The starting design was a 79-residue helical minibinder that lay against its target, a bacterial Mut7-C RNAse domain-containing protein, using helix 1, helix 3 and a loop. All structures and outcomes described here were computed, with effects on binding inferred from models of the complex rather than measured.

Target sequence: MSGAQYPGKRFAVDIMLGKLAKWLRVLGFDASSMLLDDRVRVDRLMSEGIIPVTRREKFRGIEGVVFVRNDHQFAQLKELISSLSMGIDELRPFSRCGLCNAELFQIPRGAVLGAVPDYVFETASDFRKCPECARVYWPGSHRQEMFDKLKSVTGWDLRAGGGNGGERHR

Starting binder: NMSEEELAEEIADVFDELDESKDPEKMEELFKKFFELLYEYIKKMIKDPDPEFPMMAIDILMEKLKENMKYYQEVKENQ

In binder helix 1, Glu5, Ala8 and Glu9 gathered around target Met16, while Glu9, Asp13 and Asp16 formed salt bridges with a basic target patch of Arg55, Arg56 and Lys58. The binder's loop residues Asp48 and Asp50 paired with target Lys19 and Lys22. In binder helix 3, Glu52, Phe53 and Met56 rested on target Leu99, and Ala57, Ile60 and Leu61 covered target Ile15. Farther along, binder Lys64 reached target Leu35 and Asp37.

Each step mutated the running best, which at first was this design.

## Step 1: A8I and L61V

Together, A8I in helix 1 and L61V in helix 3 were predicted to be very harmful. Binder Ala8 had touched target Met16, and binder Leu61 target Ile15. The mutant could not be placed reliably, so its contacts offered no explanation. Both new residues are beta-branched, a shape helices tend to disfavor, but neither could be blamed alone.

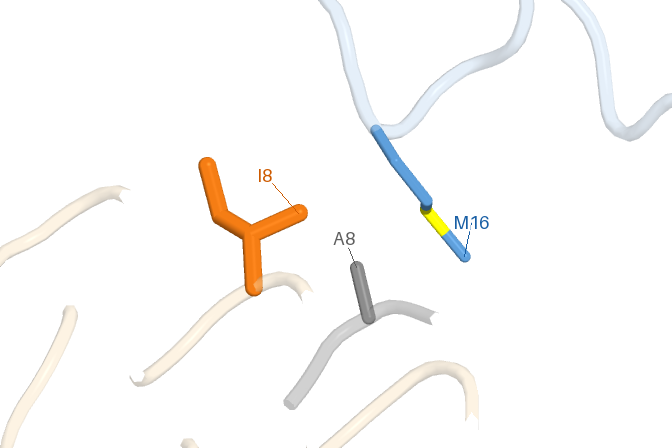
A8I beside target Met16, with the old side chain in gray, the new one in orange and the target in blue. These views use one predicted model apiece and draw its polar contacts as dashes; the discussion ignores those that don't recur across predictions.

## Step 2: K64S

With K64S in helix 3, the modelled interaction got weaker. The lysine had lain against target Leu35 and formed a salt bridge with target Asp37, whereas serine only grazed Leu35. Lysine offers both a long hydrocarbon stem and a charged tip, and serine probably replaced neither.

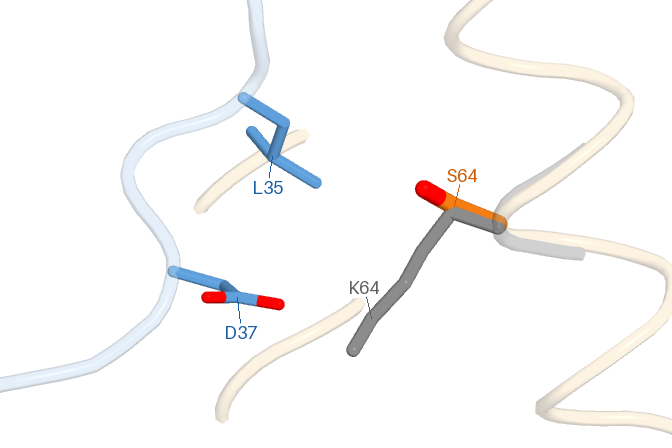
K64S with target Leu35 and Asp37.

## Step 3: D16F and E52D

Combining D16F in helix 1 with E52D in helix 3 gave a far poorer predicted binder. Binder Asp16 had paired with target Arg56 and Lys58, and binder Glu52 had met target Leu99 and Arg135. No trustworthy arrangement emerged for the mutant. Removing one acid and shortening another may have cost salt bridges on both helices.

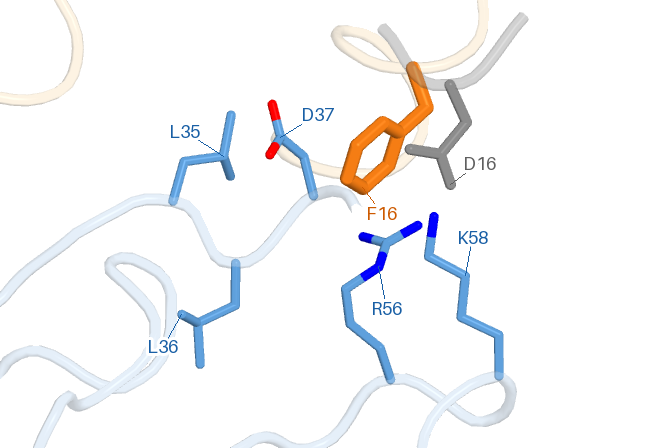
D16F among target Leu35, Leu36, Asp37, Arg56 and Lys58.

## Step 4: D13Y and I60Q

D13Y in helix 1 and I60Q in helix 3 were predicted to be strongly deleterious as a pair. Tyrosine gave up the salt bridge to target Arg56 and hardly reached the surface. Binder Ile60 had covered target Ile15, Ser33 and Met34. Glutamine stayed on Ile15 and hydrogen-bonded to the target backbone at Ser33 and Leu35, but binder Leu61 lost Ile15. The new bonds apparently did not repay the combined losses.

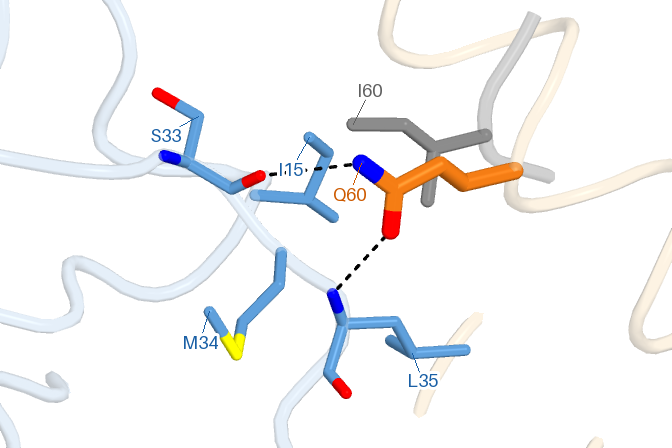
I60Q with target Ile15, Ser33, Met34 and Leu35.

## Step 5: E9W and E52V

The modelled interaction became much weaker with E9W in helix 1 and E52V in helix 3. Binder Glu9 had touched target Met16 and paired with target Arg55, much as binder Glu52 had with target Leu99 and Arg135. Neither hydrophobic replacement can form a salt bridge, a plausible cause, although the mutant's placement was too uncertain to interpret.

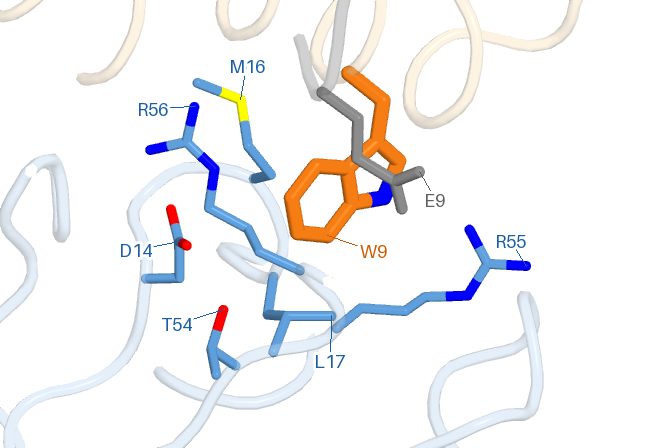
E9W and nearby target residues, including Met16, Arg55 and Arg56.

## Step 6: E9S and D16E

Two helix 1 mutations, E9S and D16E, were jointly predicted to be highly damaging. Binder Ser9 hydrogen-bonded to target Arg56 in place of the contacts with target Met16 and Arg55, and binder Glu16 kept only the bridge to target Lys58. Binder Glu5 also lost its hydrogen bond to target Gln76, and binder Ala12 left Arg56, suggesting that the helix had shifted.

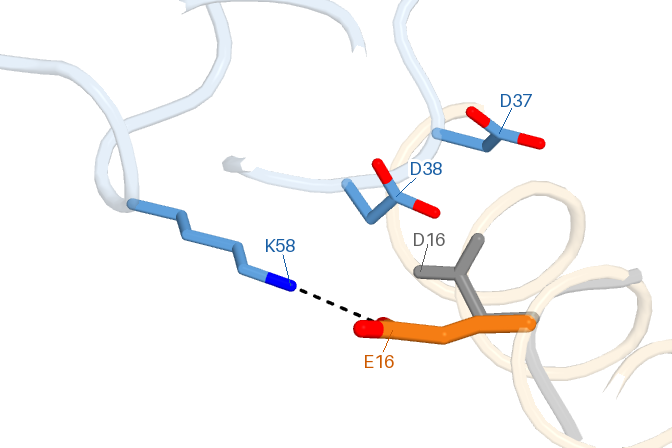
D16E near target Asp37, Asp38 and Lys58, with the old binder laid onto the new pose.

## Step 7: D19S and K64I

D19S in helix 1 with K64I in helix 3 made a poorer predicted binder. Serine removed a negative charge that had sat close to target Asp37. Isoleucine preserved the packing on target Leu35 but not the salt bridge to Asp37. Taken with K64S, this suggested that the lysine's charge mattered beyond its packing.

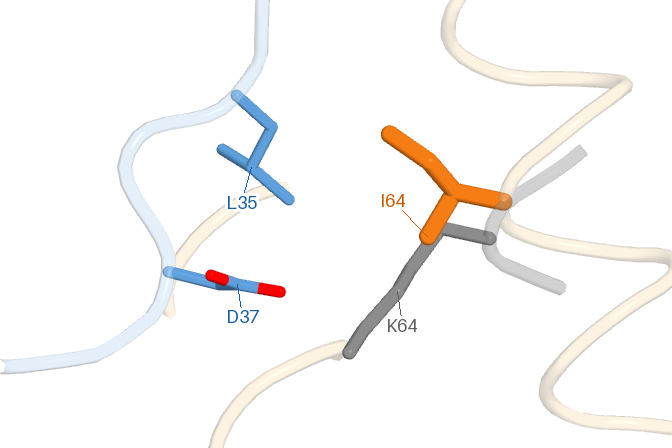
K64I next to target Leu35 and Asp37.

## Step 8: E5K

E5K, a charge reversal early in helix 1, was predicted to be severely harmful. The glutamate had touched target Met16 and hydrogen-bonded to target Gln76. Lysine instead bonded to the backbone of target Arg55 and paired with target Glu57. Meanwhile binder Glu9 lost its Met16 packing and Arg55 salt bridge, and binder Ala57 left target Ile15. One new ion pair seemed to have come at the price of several established contacts.

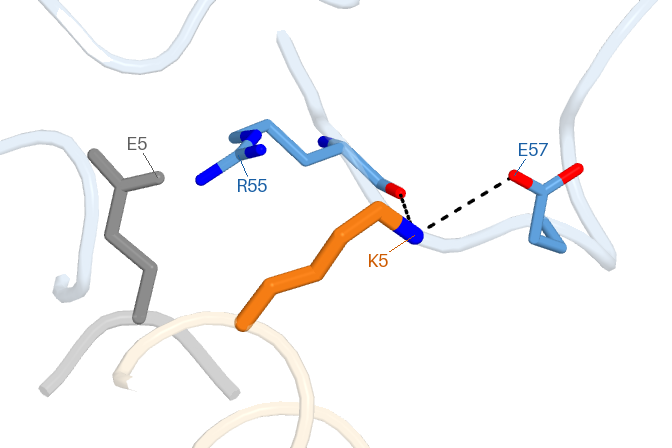
E5K with target Arg55 and Glu57, the old binder superimposed on the new pose.

## Step 9: D50H

The loop mutation D50H greatly weakened the modelled interaction. Aspartate had formed a salt bridge with target Lys22, which the mostly uncharged histidine scarcely touched. No other contact changed, so this ion pair appeared to be an important anchor.

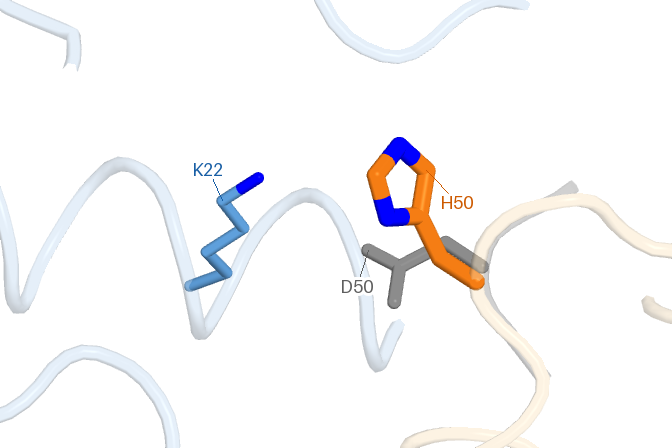
D50H beside target Lys22.

## Step 10: E4L

E4L, near the start of helix 1, was predicted to be neutral and was not kept. The glutamate had only brushed target Lys19, and leucine found no lasting partner. Binder Glu5 gained packing on Lys19 but lost its bond to target Gln76, and binder Asp48 lost its bridge to Lys19, with little apparent net cost.

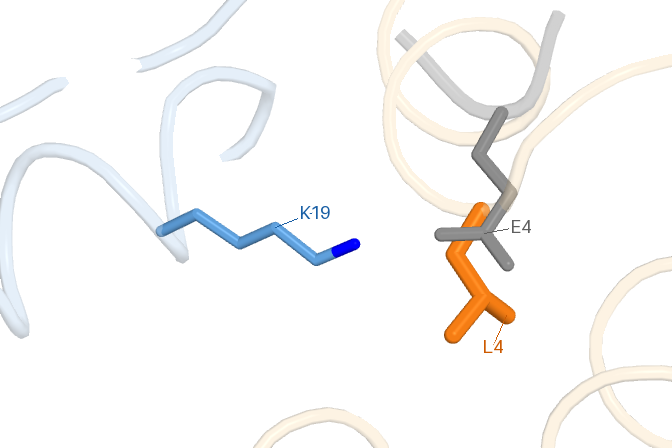
E4L near target Lys19.

## Step 11: E4M

At the same position, E4M was predicted to be harmless but brought no gain, so the starting design remained the running best. Methionine also stayed clear of the target, and the same links to target Gln76 and Lys19 disappeared. Binder position 4 seemed too peripheral for a hydrophobic side chain to contribute.

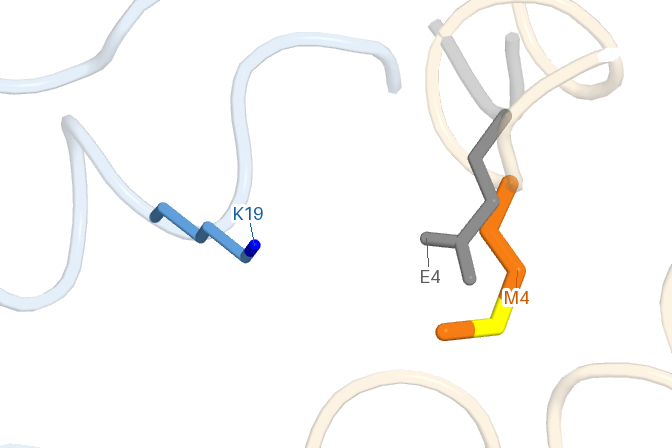
E4M near target Lys19.

## Step 12: E9R and D48N

E9R in helix 1 and D48N in the loop were together predicted to be deleterious. Arginine still touched target Met16 but put a positive charge beside target Arg55, and asparagine let go of target Lys19. Among other shifts, binder Glu5 gained bonds to the target backbone and binder Asp13 lost its bridge to target Arg56. Since the Lys19 bridge had already looked dispensable, the charge reversal was the likelier cause.

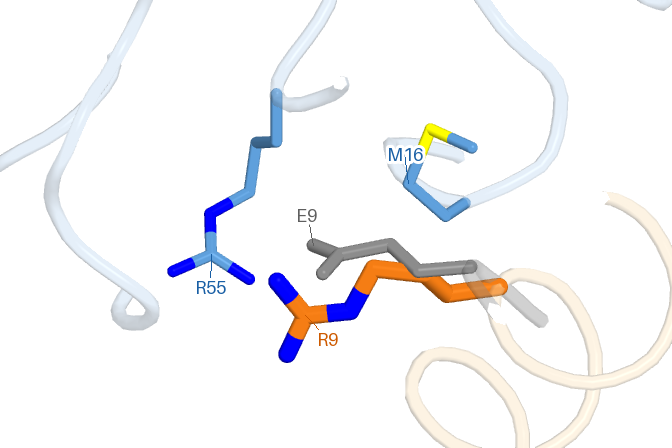
E9R with target Met16 and Arg55.

## Step 13: E9Y and I60L

Pairing E9Y in helix 1 with I60L in helix 3 produced a much poorer predicted binder. Tyrosine spread over target Asp14, Met16, Arg55 and Arg56 and made hydrogen bonds, but the Arg55 salt bridge was gone and binder Glu5 left Met16. Leucine retained target Ile15 while losing target Ser33 and Met34. Either mutation could have been responsible, and the tyrosine's broad contact did not rescue the pair.

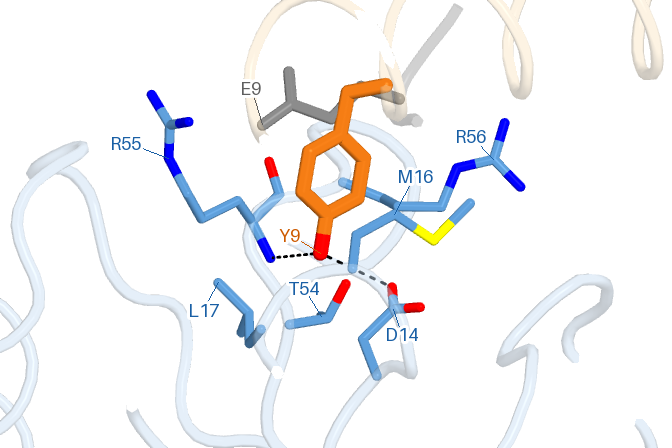
E9Y among target residues including Asp14, Met16, Arg55 and Arg56.

## Step 14: A8L

A8L in helix 1 was predicted to be beneficial, and this design became the running best. Alanine had reached only target Met16, whereas leucine spanned target Ile15 as well, probably burying more hydrophobic surface. Binder Glu5 traded its bond to target Gln76 for bonds to the backbone of target Gly18 and Lys19, while binder Asp13 and Asp48 lost their salt bridges. Size alone therefore did not explain step 1, where isoleucine's shape or L61V may have been at fault.

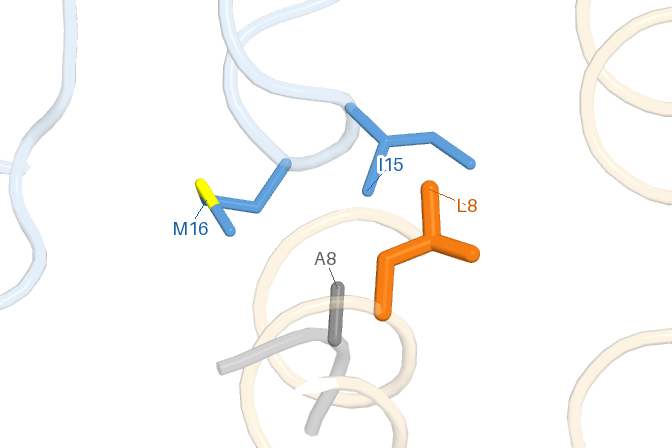
A8L with target Ile15 and Met16.

## Step 15: E5L and E9D

Adding E5L and E9D to helix 1 of the A8L design weakened the modelled interaction. Binder Leu5 lay against target Met16, Arg55 and Asp71, but its side chain could not replace the hydrogen bonds to target Gly18 and Lys19. Binder Asp9 kept both the Met16 contact and the Arg55 salt bridge. This pointed toward position 5, though neither mutation was tested alone.

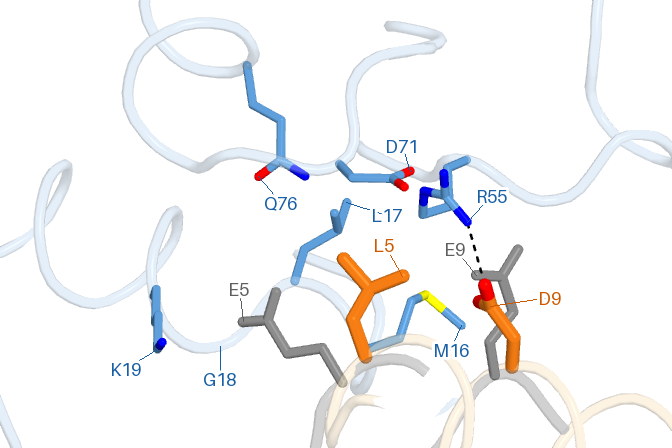
E5L and E9D with target residues including Met16, Gly18, Lys19, Arg55 and Asp71.

## Step 16: D13N

D13N in helix 1 was predicted to be tolerated, leaving the running best unchanged. In the A8L design, binder Asp13 only skimmed target Arg56, so there was probably little to lose when asparagine made no stable contact. Binder Glu9 picked up packing on target Arg55.

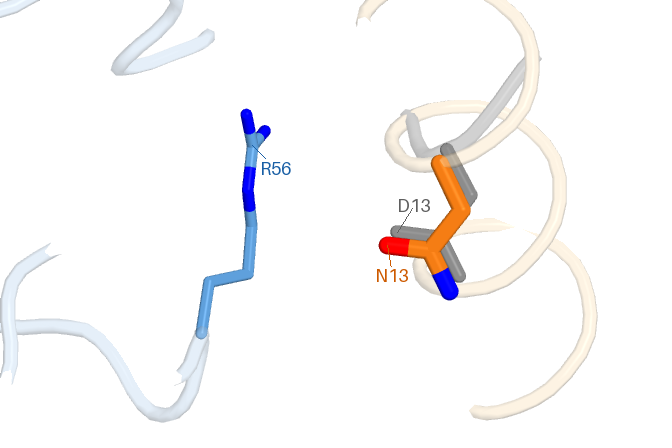
D13N beside target Arg56.

## Step 17: E5Q and Y39K

E5Q in helix 1 and Y39K in helix 2 gave a better predicted binder, and both were carried forward with A8L. Binder Gln5 stayed on target Met16 but left target Gly18 and Lys19, resting on target Arg55 and hydrogen-bonding to target Gln76 and the backbone of target Asp71. Unlike a carboxylate, an amide can donate hydrogen bonds, which may suit this site.

Binder Asp13 also regained its bridge to target Arg56, and binder Glu6 no longer sat near the like charge of Asp71. Neither residue at binder position 39 made lasting target contact, so E5Q was the more plausible contributor, but its effect was not isolated.

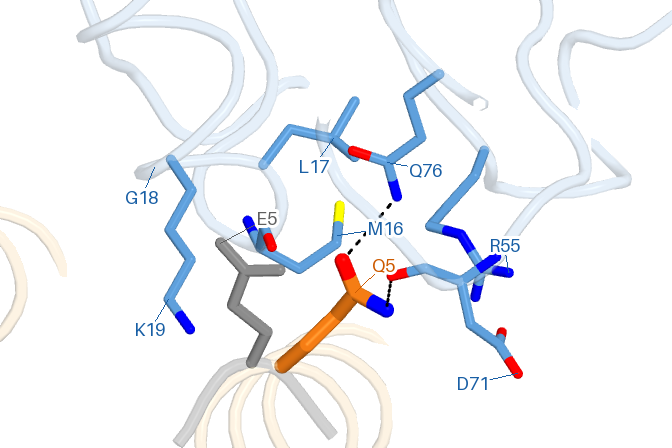
E5Q with target residues including Met16, Arg55, Asp71 and Gln76.

## Step 18: F15V

F15V in helix 1 was predicted to be very damaging and was discarded. Phenylalanine had only grazed target Leu35, and valine made no lasting contact. Binder Lys64 lost packing on target Asp37, while binder Asp48 and Phe53 gained contacts. These changes did not explain so large an effect, and the ring may instead have supported the binder's own fold.

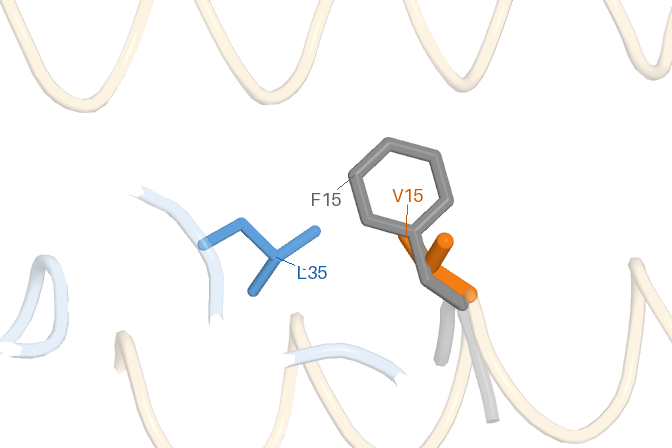
F15V near target Leu35.

## The final design and what the target wants

The best design came from step 17. Carrying E5Q, A8L and Y39K, it was a far better predicted binder than the start, with a confidently modelled interface.

Final binder: NMSEQELLEEIADVFDELDESKDPEKMEELFKKFFELLKEYIKKMIKDPDPEFPMMAIDILMEKLKENMKYYQEVKENQ

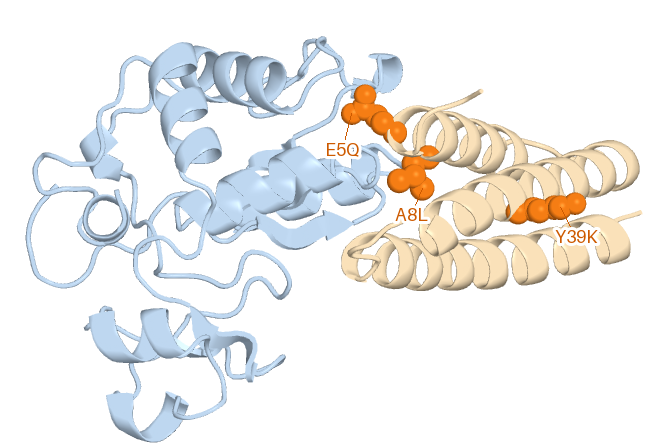
The final complex, with the target in pale blue, the binder in pale orange and the side chains changed by E5Q, A8L and Y39K as orange spheres.

The predictions favored a hydrophobic center over target Ile15 and Met16, supplied by binder Leu8, Ala57, Ile60 and Leu61. Leucine at position 8 was the only improvement shown by a single mutation. Nearby, binder position 5 did best with glutamine, which both packed and hydrogen-bonded, though it was tested only alongside Y39K.

Around this center, the predictions favored complementary charges: acids at binder positions 9 and 16 facing target Arg55, Arg56 and Lys58, aspartate at 50 facing target Lys22, and lysine at 64 facing target Asp37. Single mutations supported the last two, while the case for positions 9, 16, 60 and 61, and for binder Glu52 on target Leu99, rested on paired changes. Binder position 4 tolerated hydrophobic residues, and position 13 accepted asparagine in the A8L design.

The models argued against removing the anchoring charges, placing lysine at binder position 5, or shrinking binder Phe15 to valine. Added contacts tended not to help when they displaced the packing and salt bridges already holding the modelled complex together.